Designing an antibody against a lancelet N-acetyltransferase domain

This site poses a problem of mixed chemistry. Aromatic and aliphatic side chains lie among acidic and basic ones, and its loops expose backbone groups that need hydrogen bonds. A binder has to cover the greasy parts without stranding the polar ones. The target is an N-acetyltransferase domain-containing protein from Branchiostoma, possibly just one domain of it, and the binder is an antibody Fv. Every structure here is computed, and every gain, loss or tie is an estimate rather than a measurement.

Target sequence: MQASNVPQLIIREVERNNRNRRTFVQVSRDTCGENFSPGEDNRIFFGYQHTHPHEQPHTKQPIAVASVLPALPEDTHPSSNFRSRHYHMLTFLFVKRDFQQMGYGRHMTEHVQRVMTSSLPRPIRVQSAAKAVHFFEKLGYTAVGEPIECVCAGTFLFRTLQNMEKQVSS

Starting antibody: VH: QVQLQQPGSELVRPGASVKLSCKASGYDLFLNEAHWVKQRPGQGLEWIGNILKNFNFTNYNEKFKRKATLTVDTSSNTAYMELSSLTSEDSAVYFCTVNAFKYWGQGTSVTVSS VL: DVVMTQTPLSLPVSLGDQASISCRSSQSLLGSDGNTYLHWYLQKPGQSPKLLIYKASNRVSGVPDRFSGSGSGTDFTLKISRVEAEDLGVYFCSQTLFREVTFGGGTKLEIK

Modelled complex:
Amino acid sequence: MQASNVPQLIIREVERNNRNRRTFVQVSRDTCGENFSPGEDNRIFFGYQHTHPHEQPHTKQPIAVASVLPALPEDTHPSSNFRSRHYHMLTFLFVKRDFQQMGYGRHMTEHVQRVMTSSLPRPIRVQSAAKAVHFFEKLGYTAVGEPIECVCAGTFLFRTLQNMEKQVSS
Amino acid sequence: QVQLQQPGSELVRPGASVKLSCKASGYDLFLNEAHWVKQRPGQGLEWIGNILKNFNFTNYNEKFKRKATLTVDTSSNTAYMELSSLTSEDSAVYFCTVNAFKYWGQGTSVTVSS
Amino acid sequence: DVVMTQTPLSLPVSLGDQASISCRSSQSLLGSDGNTYLHWYLQKPGQSPKLLIYKASNRVSGVPDRFSGSGSGTDFTLKISRVEAEDLGVYFCSQTLFREVTFGGGTKLEIK
């Protein structure tokens, strides 16, 4: 890639606290209209545009957020049980509506994958909404089993969920 | 084979709270949603809400927003519903149900007696 | 909220009769994915509801062929071609298209 054309996203892992939870929810609401928040044991990542050499990214609102439930080191065996704690689980990925289709979702996902697999080299799983399946396929995720029907909140974002997995060796 | 195990009955006093359990087997409550449904004696079915633990998401019927609280304990694979400030209107059978209403618990009969 | 209206409230039959139960929704149940989110249940006395038909016309595995669901948009029908004793009970429809799931009031299928 040309250095001048690379999307600039500064990604920080943040603490789970009320301020950061509210920020996460705001990005979720902007993206899909629902107030999703990360789970208790999830690690949380904020992505910031870095377009101003003299501004610190932490003084702006993030344009992307992600959360992941880490694999447990003691769960050493692969499992067909999709919930197995042998695997990392990417639980949320949101990019603000005005910043979509600019490569930020890919950058955030690849960063989180590098962080999680470098600490514990296990595959990563996701339950993908139907409209995001192709996005994850382009990132090397493959479907696991049949889609699951879901009666989630009054949006159509989650009518079905597709379990997907990416191996660590990519 | 999916099974949902609920206690048979609960006798409670007005103004108290009760926490109803729904233990799942053959069905992972972290990855999949669970629903709760109320049925008063001789009457129809009222949907209370659902929970999807993986997304830290709950959705409630407006009538039950200030009445019911849904949680899931993933370590025990058990869904819970807490009902607060109980009145005689809360006397009913309460079902848990999963997999788009395909599998149902046998229901817990809650009796609120003054 | 989407209102689900069932008729009749009570349906007396003789064994072997055909039975027909109506469910009407206050809004279309056709989703943007082309599926119709209307479902039918049977509840026998002292038991939990049992899903019979999902998405208007699909029988759950193990449900006898004498049960059939039809309809679209806002008007739906459950038919039982030859009523048997195990078919007696209360039938409910439901919708799952909208944010709040709603059920019909029920139709009691009983012996004359």

Numbering runs sequentially along each chain, not by an antibody scheme. Antibody residues are marked VH or VL, and unmarked residues belong to the target. Each variant is built on the best design so far, the incumbent, and compared with it.

In the starting model, CDR-H1 lies against Phe82, Arg83 and Gln127 and reaches Val151. CDR-H2 covers Phe36, Phe92, Phe158 and Leu161, while the light chain meets Phe156, Arg159, Glu34 and Glu149.

What does VH p.Leu31Ala + p.Leu52Val + p.Phe55Met do? Result: It is predicted to impair binding severely, with no reliable pose. In the incumbent, VH Leu31 rests on Phe82, Arg83 and Gln127, VH Leu52 grazes Cys150, Cys152 and Leu161, and VH Phe55 sits among the target's aromatic rings. All three replacements are smaller, so lost packing is plausible, but their effects cannot be separated.

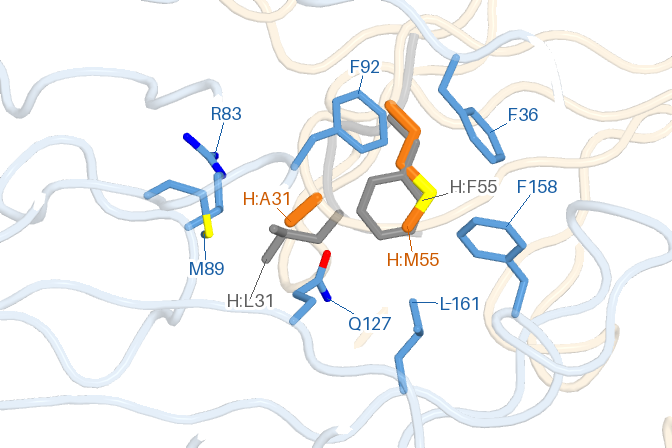
VH p.Leu31Ala + p.Phe55Met near Phe36, Arg83, Phe92 and Gln127, with old side chains in gray, new ones in orange and target residues in blue. In every panel, a dashed line is a polar contact in that particular model; the text counts only contacts that most of the models share.

How does VH p.Leu31Phe fare in CDR-H1? Result: This variant is expected to be a weaker binder. The ring keeps leucine's neighbours and reaches Met89, but the hydrogen bond from the residue's backbone to Gln127 disappears. The extra bulk may push that backbone out of position.

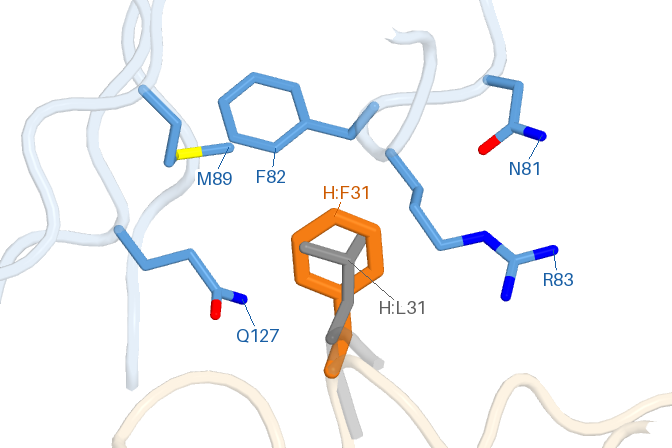
VH p.Leu31Phe with Phe82, Arg83, Met89 and Gln127.

What about VL p.Ser32Tyr in CDR-L1? Result: It is predicted to bind far more weakly, and its placement is uncertain. The serine only brushes Phe156. There may be too little room for a ring, though that slight contact hardly explains so large a loss.

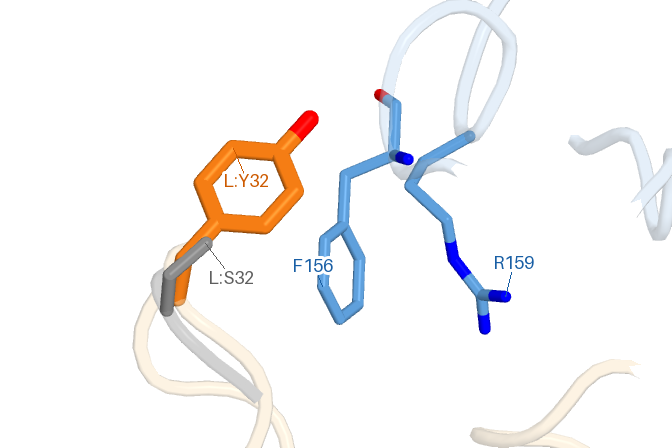
VL p.Ser32Tyr, laid onto the earlier design's pose, beside Phe156 and Arg159.

What happens with VH p.Leu31Ile + p.Phe55Pro + VL p.Leu97Gly? Result: The set is predicted to destabilize the complex greatly, leaving no trustworthy pose. Proline removes the VH ring that meets Phe36, Phe92 and Phe158 and constrains the CDR-H2 backbone. Glycine removes the VL side chain resting on Phe156. Either could matter, but this variant isolates nothing.

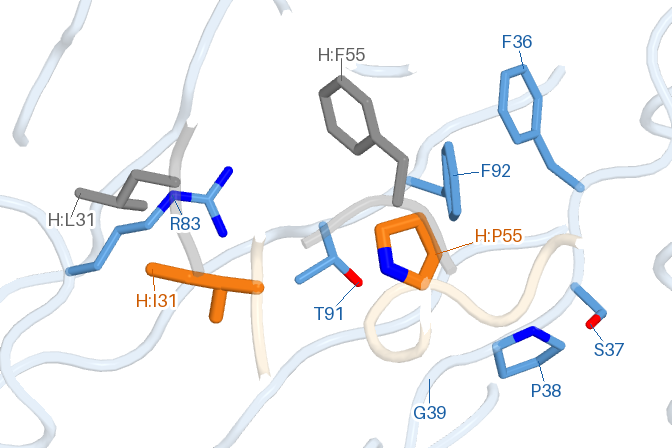
VH p.Leu31Ile + p.Phe55Pro near Phe36, Ser37, Arg83 and Phe92.

What is the effect of VH p.Glu33Leu in CDR-H1? Result: The variant is expected to be a much weaker binder, with no dependable pose. VH Glu33 lies against Cys150 and Val151 and hydrogen bonds to the Val151 backbone. Leucine can supply packing but no side-chain hydrogen bond, which suggests that this loop needs a polar partner.

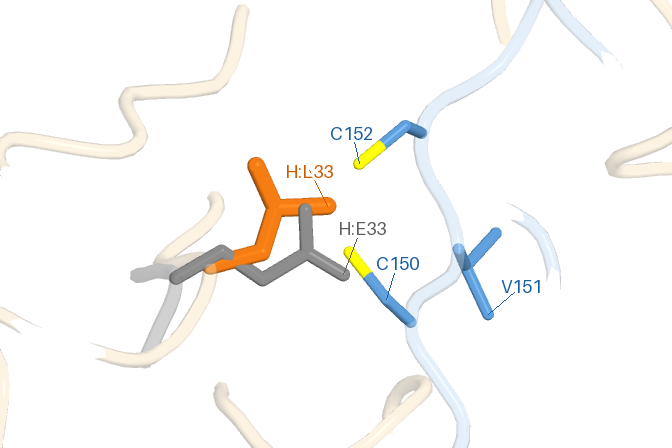
VH p.Glu33Leu beside Cys150, Val151 and Cys152.

How does VH p.Leu31Ile do by itself? Result: It is predicted to improve binding and becomes the incumbent. Isoleucine keeps the packing on Phe82 and Gln127 and the backbone hydrogen bond to Gln127, while letting go of Arg83. Elsewhere, VH Asn56 gains Gly39 and VH Phe57 loses Ala153. These trades do not clearly explain the gain, though branching close to the backbone may steady the loop. The earlier triple's loss therefore probably came from its other mutations.

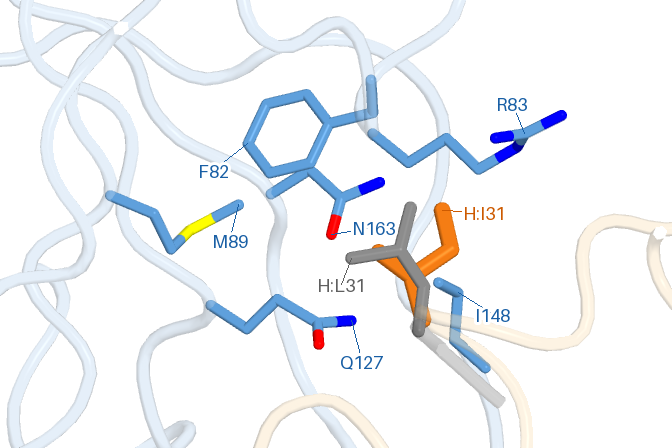
VH p.Leu31Ile with Phe82, Arg83, Met89 and Gln127.

What does VH p.Asn54Leu do in CDR-H2? Result: It is predicted to bind more weakly. The asparagine's hydrogen bond to Gln127 gives way to packing on Thr91 and Gln127. VH Phe55 also loses touch with Gln127, and VH Asn56 loses its bond to the Ser37 backbone. In this setting, new contacts from VH Glu33 and VH Leu52 to Cys152 apparently fail to compensate.

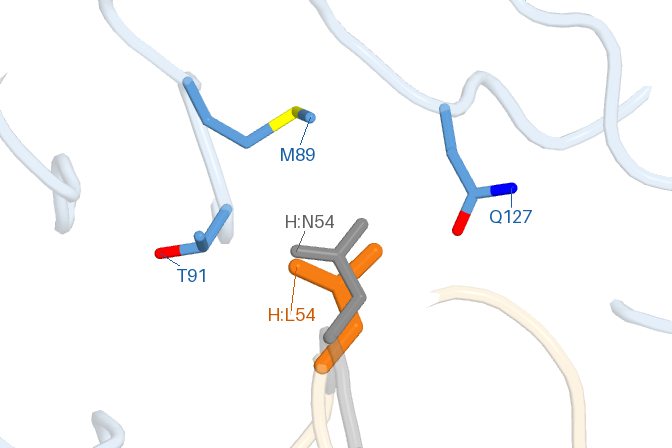
VH p.Asn54Leu with Met89, Thr91 and Gln127.

And VL p.Lys55His, in CDR-L2? Result: This mutation is predicted to impair binding. The lysine forms a salt bridge with Glu149, whereas histidine, shorter and mostly uncharged at neutral pH, scarcely reaches it. The missing charge pair is the likely cost.

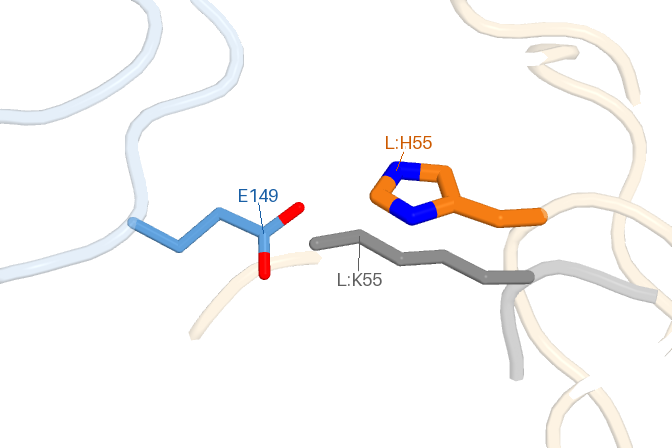
VL p.Lys55His opposite Glu149.

How does VL p.Lys55Arg + p.Leu97Ile + p.Phe98Leu compare? Result: It is expected to be a far weaker binder. Arginine preserves the salt bridge to Glu149. In CDR-L3, however, the backbone hydrogen bond between VL Leu97 and Gly154 is gone, and isoleucine only skims Ala153 and Arg159. VL residue 98 swaps a faint contact with Gly154 for one with Ala153. Suspicion falls on that loop, although no mutation is tested alone.

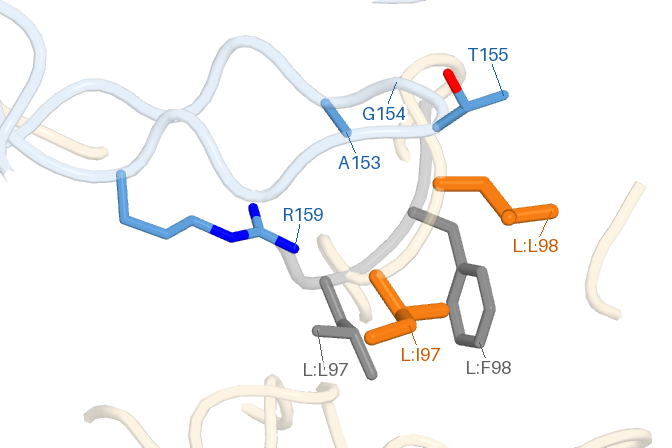
VL p.Leu97Ile + p.Phe98Leu near Ala153, Gly154, Thr155 and Arg159.

What comes of VH p.Ile31Gln? Result: It is predicted to destabilize the complex sharply. Glutamine retains the Phe82 contact and the backbone bond to Gln127, but no longer packs against Gln127. VH Leu52 picks up Cys152, while VH Phe30 leaves Leu69 and VH Asn56 loses its hydrogen bonds to Ser37. The backbone bond is evidently not enough, and the position seems to favor a nonpolar side chain too.

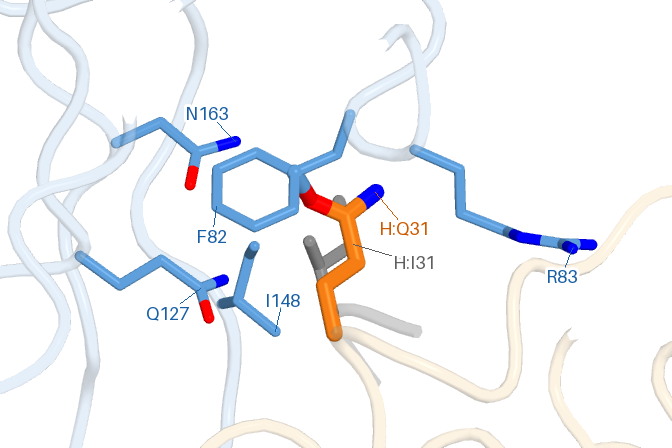
VH p.Ile31Gln with Phe82, Arg83 and Gln127.

What about VH p.Ile31Asn + p.Leu52Gln? Result: The pair is predicted to bind much more weakly, and no convincing pose emerges. Amides replace both the isoleucine against Phe82 and the leucine at the edge of Leu161. Burying them would cost their bonds to water, a reading that agrees with the previous variant but cannot divide the blame.

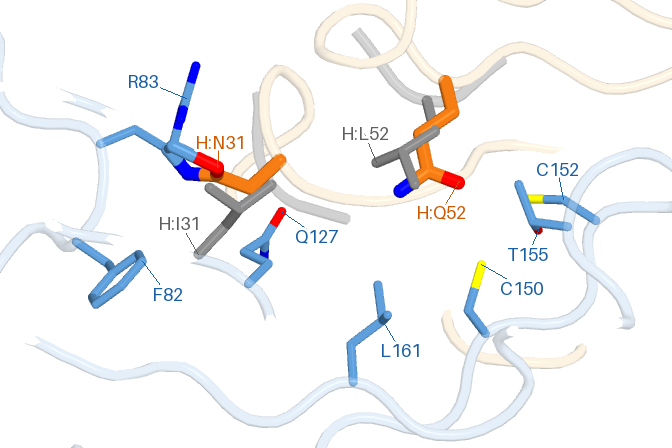
VH p.Ile31Asn + p.Leu52Gln near Phe82, Gln127, Cys152 and Leu161.

What does VH p.Asn54Leu + p.Phe55Lys do? Result: The pair is predicted to stabilize the complex, and both mutations are carried forward. Leucine trades the Gln127 hydrogen bond for packing on Met89 and Gln127. Where phenylalanine met Phe92, Gln127 and Leu161, lysine lies against Phe36, Phe92 and Phe158. VL Tyr37 and VL Leu97 gain Phe156, although VH contacts to Leu69, Gln127 and Ser37 are lost.

The same leucine alone was unfavorable, so lysine makes the difference here, though it is never tried without the leucine. Its long hydrocarbon stem can lie along aromatic rings, and its charged tip may attract their faces in a cation–π interaction.

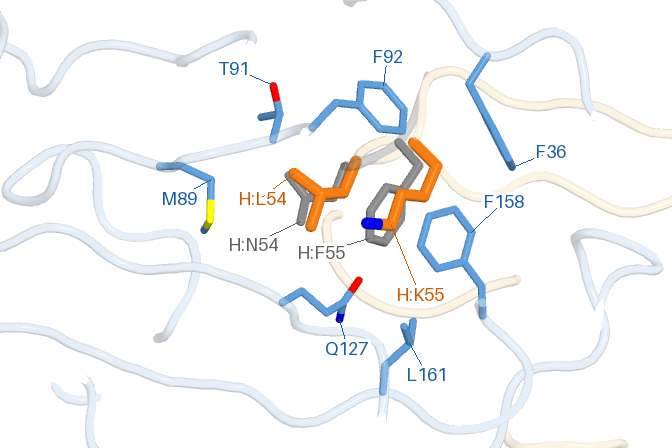
VH p.Asn54Leu + p.Phe55Lys with Phe36, Met89, Phe92, Gln127 and Phe158.

How does VH p.Asp28Lys + p.Phe57Tyr + VL p.Ser32Thr fare? Result: It is predicted to impair binding heavily, and the pose is unreliable. VH Asp28 forms a salt bridge with Arg83, so lysine would turn attraction into repulsion. That is the obvious suspect, but the added hydroxyl on the VH ring beside Phe36 and the larger VL residue near Phe156 may contribute.

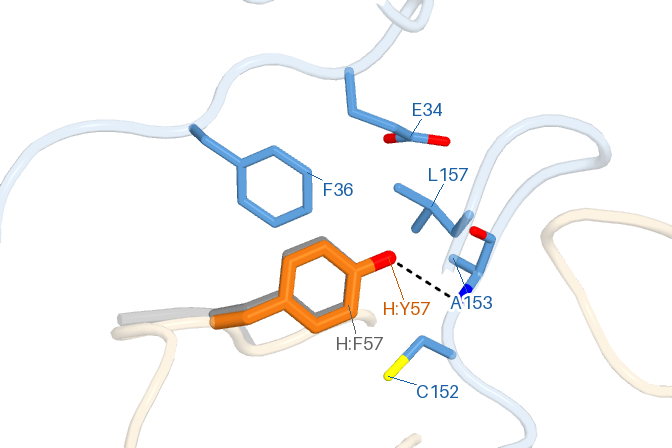
VH p.Phe57Tyr near Glu34, Phe36, Cys152 and Ala153.

What happens with VH p.Asn99Asp + p.Ala100Pro in CDR-H3? Result: Binding is predicted to stay about the same, and the incumbent remains. Neither asparagine nor aspartate holds a steady contact with the target. Proline settles on Val151, which alanine only grazed, and VH Phe30 regains Leu69, yet this extra packing brings no clear benefit.

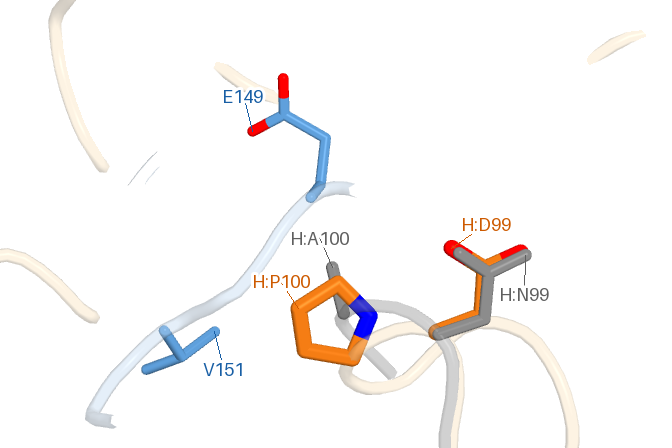
VH p.Asn99Asp + p.Ala100Pro beside Glu149 and Val151.

What is the effect of VH p.Phe30Trp + p.Phe57Pro? Result: This variant is expected to be a much weaker binder, with no credible pose. VH Phe30 rests on Arg83 and VH Phe57 on Phe36. Tryptophan may crowd the first site, while proline strips the ring from the second and could distort CDR-H2. Which matters more is unresolved.

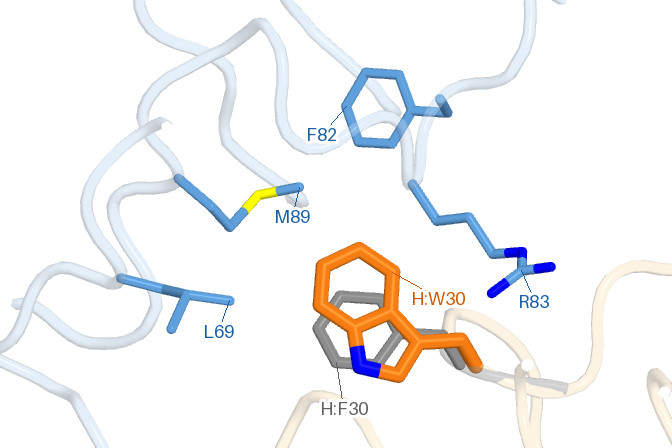
VH p.Phe30Trp near Leu69, Phe82, Arg83 and Met89.

How about VH p.Asn32Phe + p.Glu33Arg + VL p.Tyr37Asn? Result: The combination is predicted to destabilize the complex severely and cannot be placed with confidence. VH Glu33 accepts hydrogen bonds from the Val151 and Cys152 backbone, a role that arginine, a donor, cannot fill. That fits the earlier loss with leucine. However, this variant also adds bulk near Ile148 and removes the VL ring touching Phe156 and Arg159.

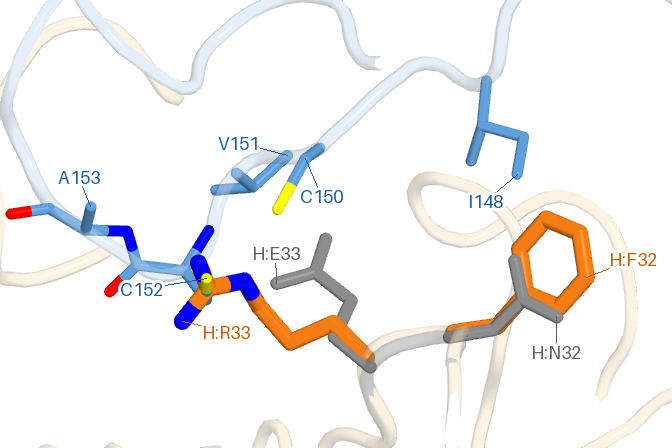
VH p.Asn32Phe + p.Glu33Arg, laid onto the earlier design's pose, near Ile148, Cys150, Val151 and Cys152.

What does VH p.Leu52Phe + p.Asn99Asp + VL p.Leu97Ala do? Result: It is predicted to bind more tightly, and all three mutations are kept. VH Leu52 only grazed Cys150 and Cys152, whereas phenylalanine packs against Cys152 and Leu161. VH Asp99 just brushes Glu149, and VL Ala97 gives up leucine's packing on Phe156 and its backbone bond to Arg159. Elsewhere, VH Phe30 meets Leu69, VH Ile31 meets Arg83 and VH Phe57 meets Glu34. A ring filling a nonpolar gap is an appealing explanation, but the credit belongs to the set.

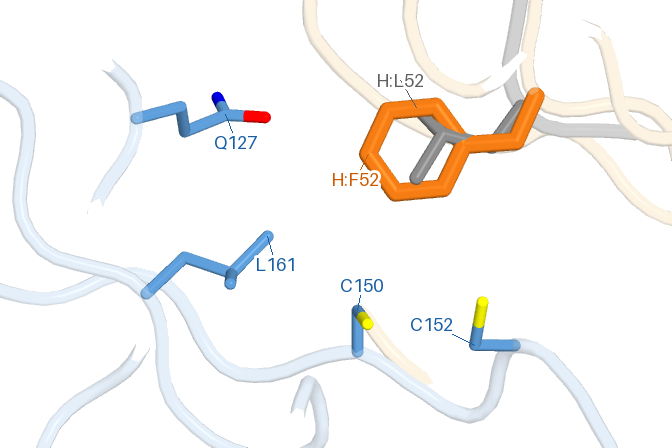
VH p.Leu52Phe with Gln127, Cys150, Cys152 and Leu161.

That variant is the best design overall. It carries VH p.Leu31Ile + p.Leu52Phe + p.Asn54Leu + p.Phe55Lys + p.Asn99Asp + VL p.Leu97Ala, and is predicted to bind far more tightly than the start, with a confidently modelled interface.

Final antibody: VH: QVQLQQPGSELVRPGASVKLSCKASGYDLFINEAHWVKQRPGQGLEWIGNIFKLKNFTNYNEKFKRKATLTVDTSSNTAYMELSSLTSEDSAVYFCTVDAFKYWGQGTSVTVSS VL: DVVMTQTPLSLPVSLGDQASISCRSSQSLLGSDGNTYLHWYLQKPGQSPKLLIYKASNRVSGVPDRFSGSGSGTDFTLKISRVEAEDLGVYFCSQTAFREVTFGGGTKLEIK

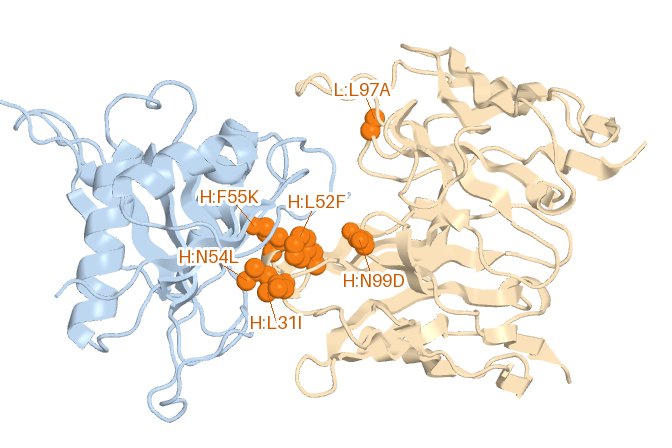
The whole final complex, with the target in pale blue, the antibody in pale orange and side chains that differ from the start as orange spheres.

So what does this target want? The predictions favor a medium, branched, nonpolar side chain at VH 31, against Phe82, with its backbone bonded to Gln127. They favor glutamate at VH 33 for the backbone of Val151 and Cys152, and lysine at VL 55 for Glu149. The best model also retains the salt bridges from VH Asp28 to Arg83 and from VL Arg99 to Glu34.

In CDR-H2, the favored arrangement has leucine at VH 54 together with lysine at VH 55, which lies among Phe36, Phe92 and Phe158. Phenylalanine at VH 52 covers Cys152 and Leu161, and the rings of VH Phe30, VH Phe57 and VL Tyr37 rest on Arg83, Phe36 and Phe156 respectively, though none of these rings is tested in isolation.

The predictions argue against phenylalanine or glutamine at VH 31, leucine at VH 33, tyrosine at VL 32, histidine at VL 55, and leucine at VH 54 while VH 55 is still phenylalanine. Prolines in CDR-H2 and charge reversals in CDR-H1 also look risky, with the caution that they appear only in combinations.